Substitutions in a minibinder against a Pandoraea bacteriophage protein

Target, a bacteriophage protein from Pandoraea (possibly one domain of it): MSATISLTQSDVMTAVRSFLLGVLPSGVEVVRGFDNRVPAPTGPNFVQFWMIGTARLSTNWNEYVGNTQPAPAPQDGKMQARKGVEARVQIDFYGPAAEEYADMVSTLWRDPYGCDAFAAINPEIQPLHADDAKNMPIVNGESQYEQRFMVEALLQINPVTTVPQDFAEELAIEEFINVDAAYPPGA

Starting binder, 69 residues: SLNLEELEKEFREFLRSLPGFSEEEIDNILFMFRYQFEYLEKKKPMSDKDQLAFLNQQREEAKQYAKFR

This is the structural model for those sequences.
């Protein structure tokens, strides 16, 4: 019917939240964007993050999967396009331990720990780089500041878009030979 | 509160004036804006001048985000 995608922005944000909860001490509230049910923070430290941009890393990898049964059975052939995408995430740390927590996250994101943690959460999401923590106080009044540290971190994600369709002649000519079902489509 | 509603309205209008943000992205930024405001308000109630200072910093940061678009 319609195209589907194997990785959404929500999946990426869930994976980042899971990573942060695994690294940070219990009781640190971790807030992701677009969740209108999250109550105001109650603890002295909290973390806030969101995806600030994406960039394509490579040309699509296309794979054509023929129908699983010959005509006239229902047609379930599909095309899958894999895209390598770099996602940029900004992570803000608030509270008296903000610097310590920002340093921990920046370090572990870049460490083999980060690779292992993300692989356990979602193998299609891989950490790339994280900047050193930046001291970026948030203004809360005249000459008044709350401590805030920021980490910008990069992920590689490999979403696959699946389009359910019969094989098209132009789409499948050379790859049809390499990937085709036992029978050619009824065209 | 009424103060937060006014600040949200001002910030939304500012975000709409910047290139590159969809309404969904603006809603996400405003959610984060509210969360930060409530966190700061809980620690110390903000006067009108405090709220303006907070809003101005948020505007400057949003301009930087817009440059990534």
């Amino acid at each position: 019917m319609s195209a589907t995608i194997s990785l959404t922005q929500s999946d990426v944000m869930t994976a980042v939240r899971s990573f942060l909860l695994g690294v940070l001490p219990s009781g640190v509230e971790v807030v992701r964007g677009f969740d209108n049910r999250v109550p105001a923070p109650t603890g002295p430290n909290f973390v806030q993050f969101w995806m600030i941009g994406t960039a394509r890393l490579s040309t699509n990898w296309n794979e054509y999967v023929g129908n699983t049964q010959p005509a006239p059975a229902p047609q379930d052939g599909k095309m899958q396009a894999r895209k390598g995408v770099e996602a940029r995430v900004q992570i803000d740390f608030y509270g008296p331990a903000a610097e310590e927590y920002a340093d921990m996250v920046s370090t572990l994101w870049r460490d083999p720990y980060g690779c292992d943690a993300f692989a356990a959460i979602n193998p299609e999401i891989q950490p790339l780089h994280a900047d050193d923590a930046k001291n970026m106080p948030i203004v809360n009044g005249e000459s008044q500041y709350e401590q805030r540290f920021m980490v910008e971190a990069l992920l590689q994600i490999n979403p696959v878009t699946t389009v359910p369709q019969d094989f098209a002649e132009e789409l499948a000519i050379e790859e049809f030979i390499n990937v085709d079902a036992a029978y050619p489509p009824g065209a | 509160s009424l103060n937060l509603e006014e600040l949200e309205k001002e910030f939304r209008e500012f975000l709409r004036s910047l290139p590159g943000f969809s309404e969904e992205e603006i809603d996400n930024i405003l959610f984060m804006f509210r969360y930060q405001f409530e966190y700061l308000e809980k620690k110390k109630p903000m006067s009108d001048k405090d709220q303006l200072a907070f809003l101005n910093q948020q505007r400057e940061e949003a301009k930087q985000y817009a440059k990534f678009r």

The site lay across the target's strands and adjoining loops. Binder helix 2 ran past target Val31, Val38, Pro41, Phe46, Gln48 and Tyr94, while helix 3 met target Trp50, Ile52, Ile138 and Arg148. All structures and changes in binding described here were computed, not measured. Each variant was built on the running best and compared with it, and every substitution was in the binder.

Variant 1. Once Phe54→Lys and Glu61→Arg were adopted, the binder was predicted to bind more loosely. In helix 3, Phe54 had rested on target Ile138, and Glu61 had formed a salt bridge with target Arg148. No reliable pose emerged, but replacing that ion pair with two positive charges was a plausible cause.

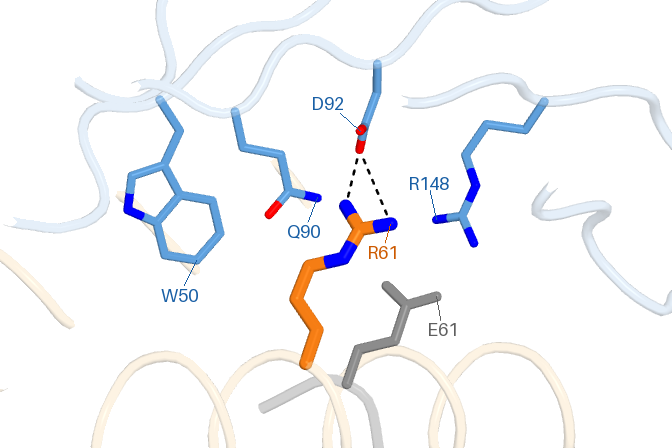
Glu61→Arg near target Trp50, Gln90, Asp92 and Arg148, with the old side chain gray, the new one orange and target residues blue. Dashes in these pictures mark polar contacts in a single prediction; a bond that most other predictions lack is treated as absent in the text.

Variant 2. Swapping in Tyr39→Lys and Lys44→Asn gave a weaker predicted binder. Tyr39, in helix 2, had lain against target Pro41, Phe46 and Tyr94, whereas Lys44, in a loop, only grazed target Gln144. The variant could not be placed with confidence. Exchanging a ring for a charge on that largely nonpolar patch seemed the likelier cost.

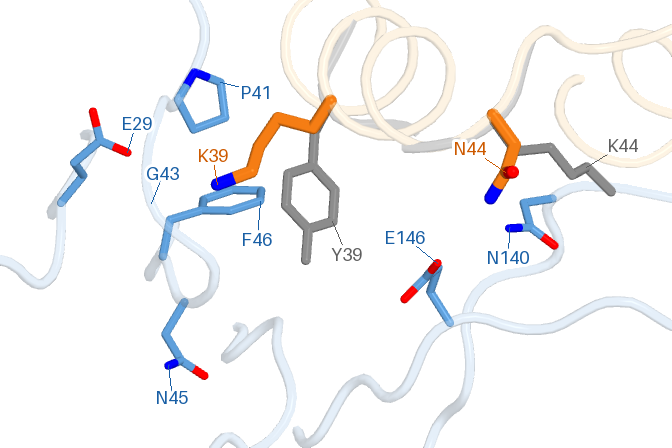
Tyr39→Lys and Lys44→Asn laid onto the earlier pose, near target Pro41, Phe46, Asn140 and Glu146.

Variant 3. With Gln36→Phe and Glu61→Arg installed, the binder proved inferior in the prediction. Gln36, in helix 2, had hydrogen-bonded to target Gln48 and Tyr94, which a phenyl ring cannot do. The pose was uncertain, and the repeated charge reversal at 61 could also have explained the loss.

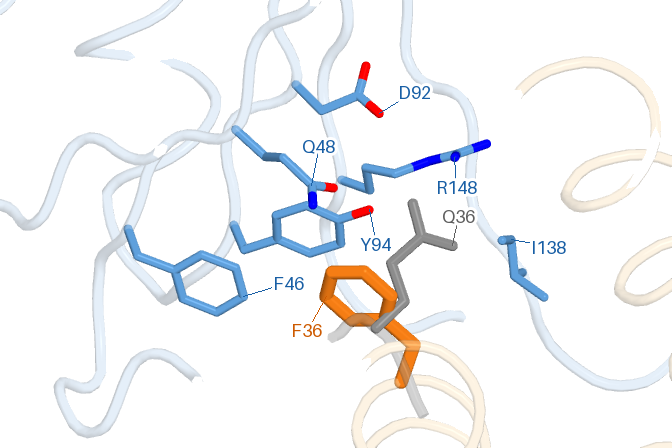
Gln36→Phe among target Phe46, Gln48, Tyr94 and Ile138.

Variant 4. With Met32→Arg and Phe54→Arg, the computed affinity stayed about where it was. Met32, in helix 2, had touched target Gln48 and Trp50. Arg32 kept only the latter and paired with target Asp92, but also approached the like-charged target Arg148, so gains and costs may have cancelled. Arg54 still leaned on target Ile138. The starting design remained the running best.

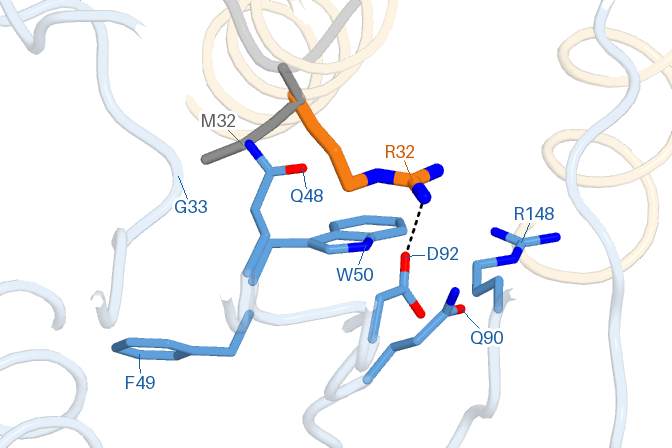
Met32→Arg near target Gln48, Trp50, Asp92 and Arg148.

Variant 5. When Leu40→Asn and Phe68→Val were applied, the modelled binding weakened. Leu40, in helix 2, had fitted against target Ile138, Asn140 and Glu146, and Phe68, in helix 3, had covered target Ile52. No dependable pose was found. Both substitutions removed nonpolar surface, and either could have been responsible.

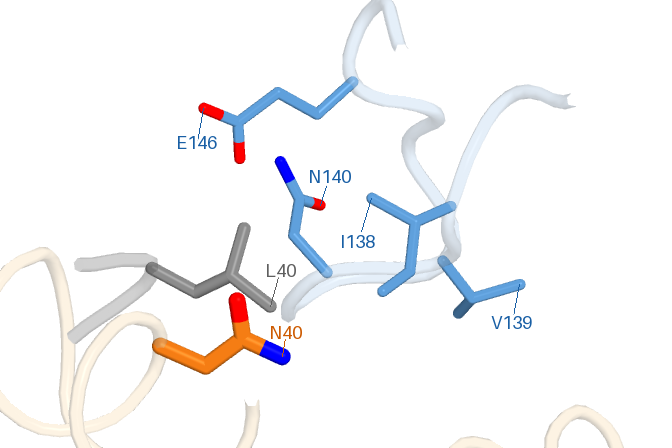
Leu40→Asn beside target Ile138, Val139, Asn140 and Glu146.

Variant 6. Once Lys49→Glu and Glu61→Leu were adopted, the binder was expected to hold the target more loosely. Lys49, in helix 3, had merely brushed target Glu142, although an acid there might repel it. Leucine at 61 could not pair with target Arg148. The pose was unresolved, but the loss even without a positive charge at 61 suggested that the glutamate itself mattered.

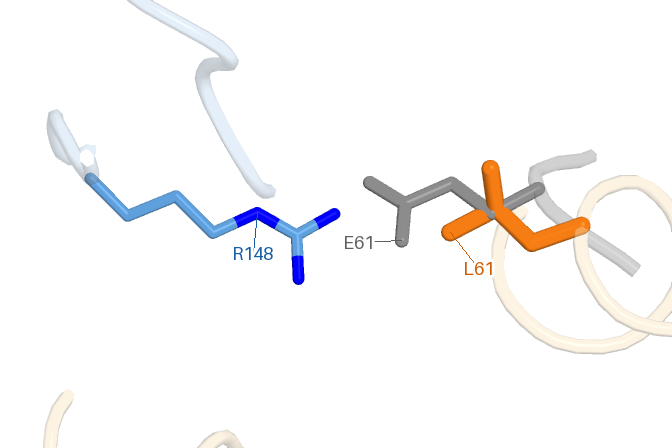
Glu61→Leu beside target Arg148.

Variant 7. Swapping in Tyr35→Glu and Gln36→Lys left predicted binding much like that of the running best. Tyr35, in helix 2, had nestled among target Val31, Val38, Ala40, Pro41 and Phe46, whereas Glu35 touched only target Gly33. Lys36 traded the glutamine's hydrogen bonds for a salt bridge with target Asp92, close to target Arg148. The pose shifted, and binder Phe31 lost packing while binder Asp50 gained hydrogen bonds to target Ser143, perhaps in compensation.

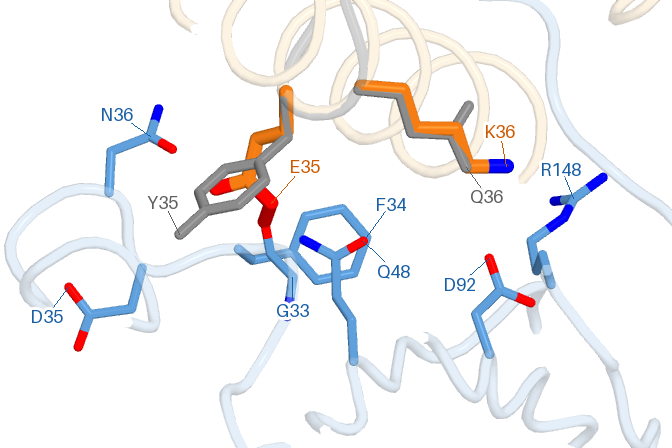
Tyr35→Glu and Gln36→Lys, with the old binder laid onto the new pose, near target Gly33, Gln48, Asp92 and Arg148.

Variant 8. With Tyr35→Phe and Phe68→Arg installed, the binder was modelled as roughly equivalent. Phe35 packed against target Val38, Phe46 and Gln48 but lacked the tyrosine's hydrogen bond to the backbone of target Pro39. Arg68 left target Ile52, forming a salt bridge with target Glu152 and a backbone hydrogen bond with target Arg88. The two changes may have offset each other, and the starting design was kept.

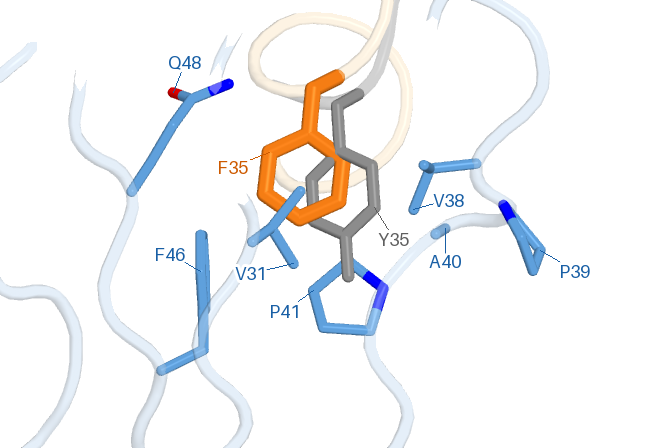
Tyr35→Phe among target Val31, Val38, Pro39, Pro41 and Phe46.

Variant 9. With Phe54→Tyr and Phe68→Arg, the predicted affinity rose sharply. Tyr54 sat on target Ile138 as the phenylalanine had. Arg68 again engaged target Glu152 and Arg88, despite the latter's like charge, and this time also retained target Ile52 and hydrogen-bonded to target Gln90. Its long chain and charged tip appeared to suit this mixed surface, but variant 8 had carried it without benefit, so credit belonged to the pair. Both were carried forward as the new running best.

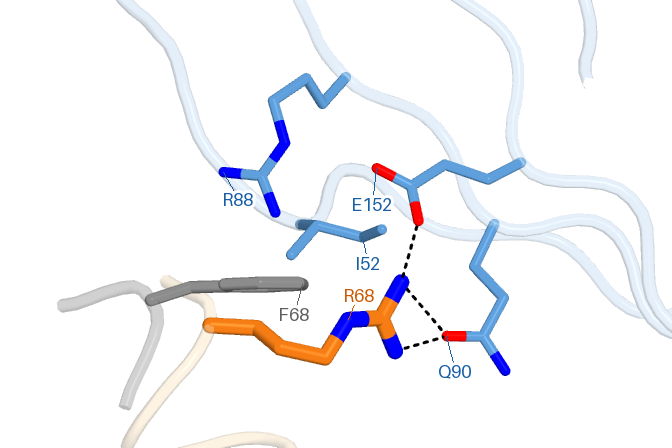
Phe68→Arg near target Ile52, Arg88, Gln90 and Glu152.

Variant 10. When Asn28→Glu and Tyr39→Trp were applied, the computed binding strengthened greatly. In helix 2, position 28 moved its contact from target Phe34 to Gly33. Trp39 kept the tyrosine's packing on target Pro41, Phe46 and Tyr94 and extended it to target Pro44, Gly95 and Glu146. It hydrogen-bonded to the backbone of target Gly43, where the tyrosine had used Pro44 and Gly95. The larger ring probably filled this patch better, although it was not tested alone. Both substitutions joined the running best.

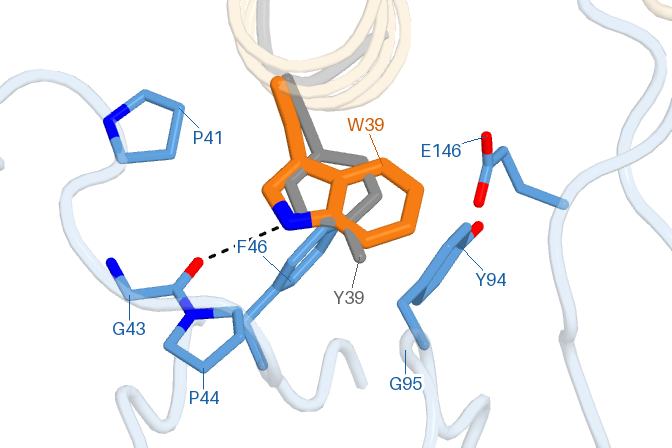
Tyr39→Trp among target Pro41, Gly43, Pro44, Phe46, Tyr94, Gly95 and Glu146.

Variant 11. Once Phe31→Leu and Leu40→Met were adopted, the binder was predicted to bind less tightly. Phe31, in helix 2, had spanned target Val31, Gly33, Phe34 and Val38, while Leu31 reached only target Asn36. Met40 kept the leucine's partners, so the missing ring was the more visible loss, though methionine may have contributed.

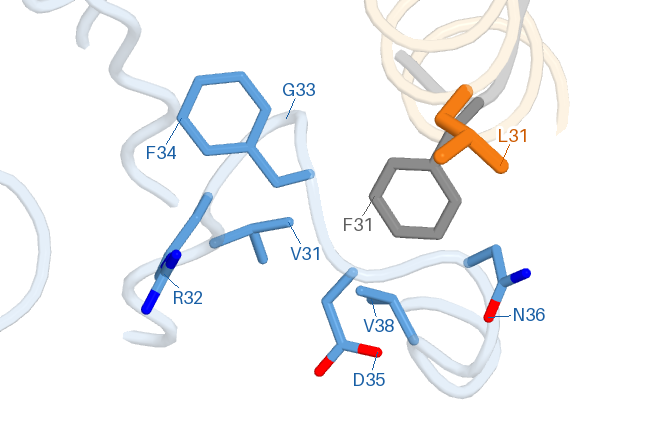
Phe31→Leu beside target Val31, Gly33, Phe34, Asn36 and Val38.

Variant 12. Swapping in Tyr35→Pro and Gln36→Glu produced a much weaker predicted binder. Tyr35's packing and its hydrogen bond to target Glu29 were at stake, as were Gln36's bonds to target Gln48 and Tyr94. No trustworthy pose was obtained. Since position 35 had tolerated glutamate, proline's disruption of the helix seemed more likely than simple loss of the ring. An acid at 36 might also have been repelled by target Asp92.

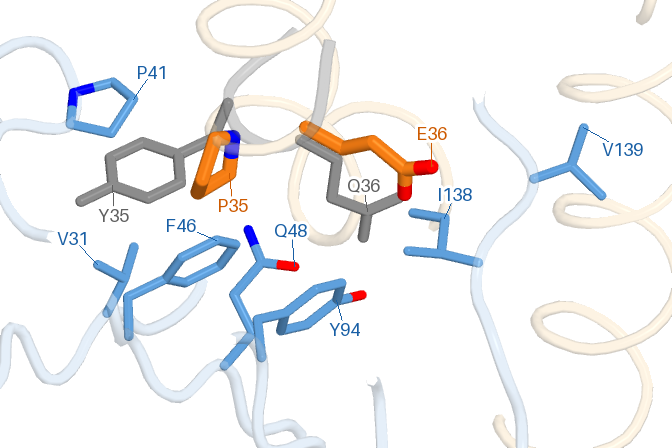
Tyr35→Pro and Gln36→Glu laid onto the earlier pose, near target Val31, Pro41, Phe46, Gln48 and Tyr94.

Variant 13. With Glu28→Asp and Glu38→Leu installed, the binder proved about equivalent in the model. Asp28 stayed on target Gly33 and added a hydrogen bond to the backbone of target Phe34. Leu38, in helix 2, touched target Ala40 as well as the glutamate's partner, Pro41. Binder Phe31 lost target Val38, which may have offset these additions, and neither substitution was kept.

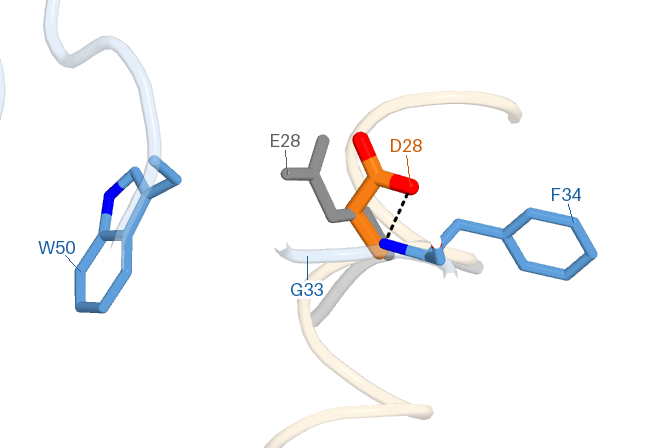
Glu28→Asp near target Gly33, Phe34 and Trp50.

Variant 14. With Met32→Gln and Glu61→Gln, the expected affinity fell steeply. Gln32 touched target Gln48 and Trp50 as methionine had, though with a more polar side chain. Gln61 reduced the salt bridge with target Arg148 to a hydrogen bond. The lost charge pairing fitted the earlier results at 61, but its share could not be separated.

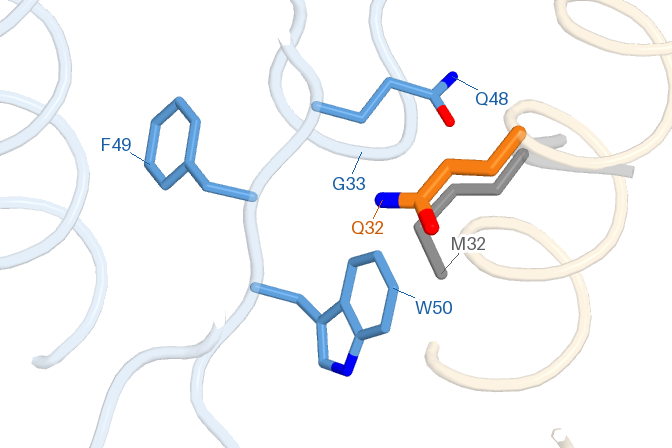
Met32→Gln near target Gly33, Gln48, Phe49 and Trp50.

Variant 15. When Trp39→Glu and Leu40→Ala were applied, the modelled binding weakened greatly. The variant had no well-defined pose. Removing the indole from target Pro41, Phe46 and Tyr94 and shortening the leucine beside target Ile138 presumably stripped away much of the packing. Glu39 could also have been repelled by target Glu146.

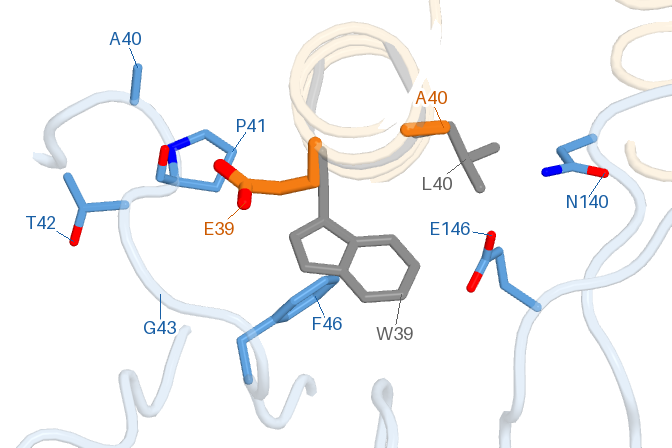
Trp39→Glu and Leu40→Ala laid onto the earlier pose, near target Pro41, Phe46, Asn140 and Glu146.

Variant 16. Once Tyr35→Asn and Arg68→Gln were adopted, the binder was predicted to bind about as before. Asn35 kept only target Pro41 of the tyrosine's partners and hydrogen-bonded to target Gln48, while binder Gln36 switched from that residue to target Arg148. Arg68 had bonded to target Gln90 near the like-charged Arg88, and Gln68 made no lasting contact. Neither old side chain therefore appeared essential, but the running best stood.

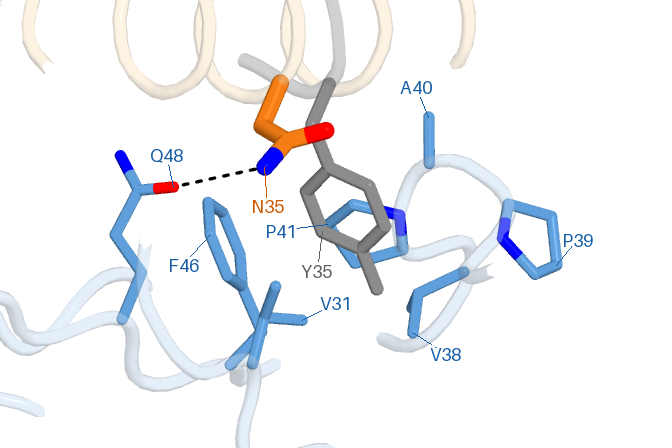
Tyr35→Asn among target Val31, Val38, Pro41, Phe46 and Gln48.

Variant 17. Swapping in Leu40→Met and Glu61→Asp left a far weaker predicted binder. Met40 lost target Ile138, and Asp61 retained the salt bridge with target Arg148. Binder Gln57 lost its packing on target Ile138 and its hydrogen bonds to the backbone of target Pro137 and Val139. Either the unbranched methionine or the shorter acid could have unsettled this region, so keeping the charge was evidently not enough in this pair.

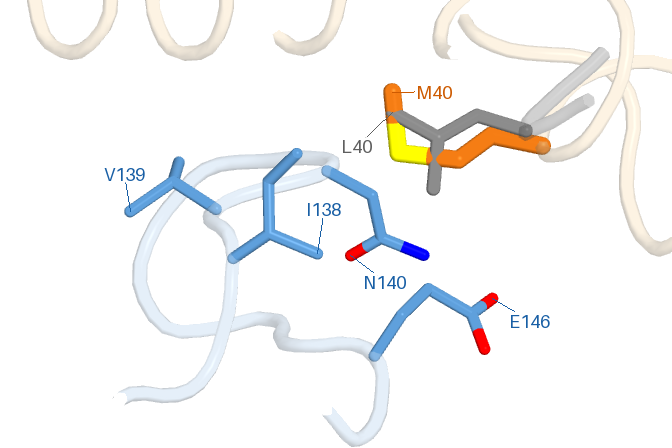
Leu40→Met beside target Ile138, Val139, Asn140 and Glu146.

The overall best was variant 10, which carried Asn28→Glu, Tyr39→Trp, Phe54→Tyr and Phe68→Arg. It was predicted to bind far better than the start, with a confidently modelled interface.

Final binder: SLNLEELEKEFREFLRSLPGFSEEEIDEILFMFRYQFEWLEKKKPMSDKDQLAYLNQQREEAKQYAKRR

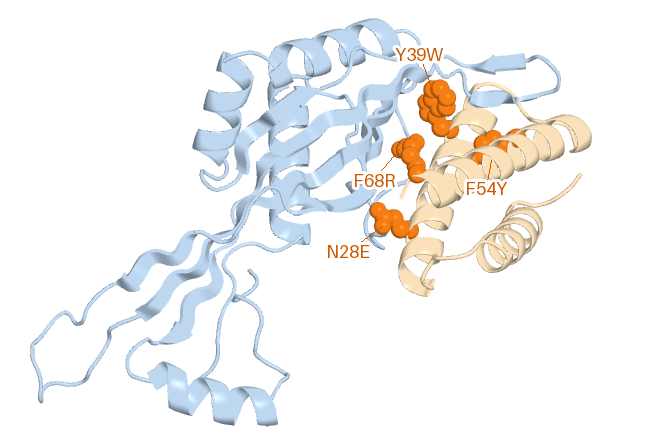
The final complex, with the target pale blue, the binder pale orange and side chains that differ from the start as orange spheres.

Because substitutions came in pairs, the preferences at single positions remained inferences. On helix 2, the predictions favored a large aromatic at 39, preferably tryptophan, against target Pro41, Phe46 and Tyr94. They also favored phenylalanine at 31 over the target's Val31 to Val38 loop, leucine at 40 beside target Ile138, and glutamine at 36 bonding to target Gln48 and Tyr94. On helix 3, they favored glutamate at 61 opposite target Arg148, since every variant that replaced it fared worse, even with aspartate. Tyr54 and Arg68 were favored as a pair, and the best design retained Gln57's hydrogen bonds to the target backbone.

Binder positions 28, 35, 38 and 68 tolerated some alternatives, and a positive charge at 32 or 36 could pair with target Asp92 without net predicted gain. The predictions argued against charged residues at 39, small or polar residues or methionine at 40, proline within helix 2, and any change that gave up the glutamate facing target Arg148.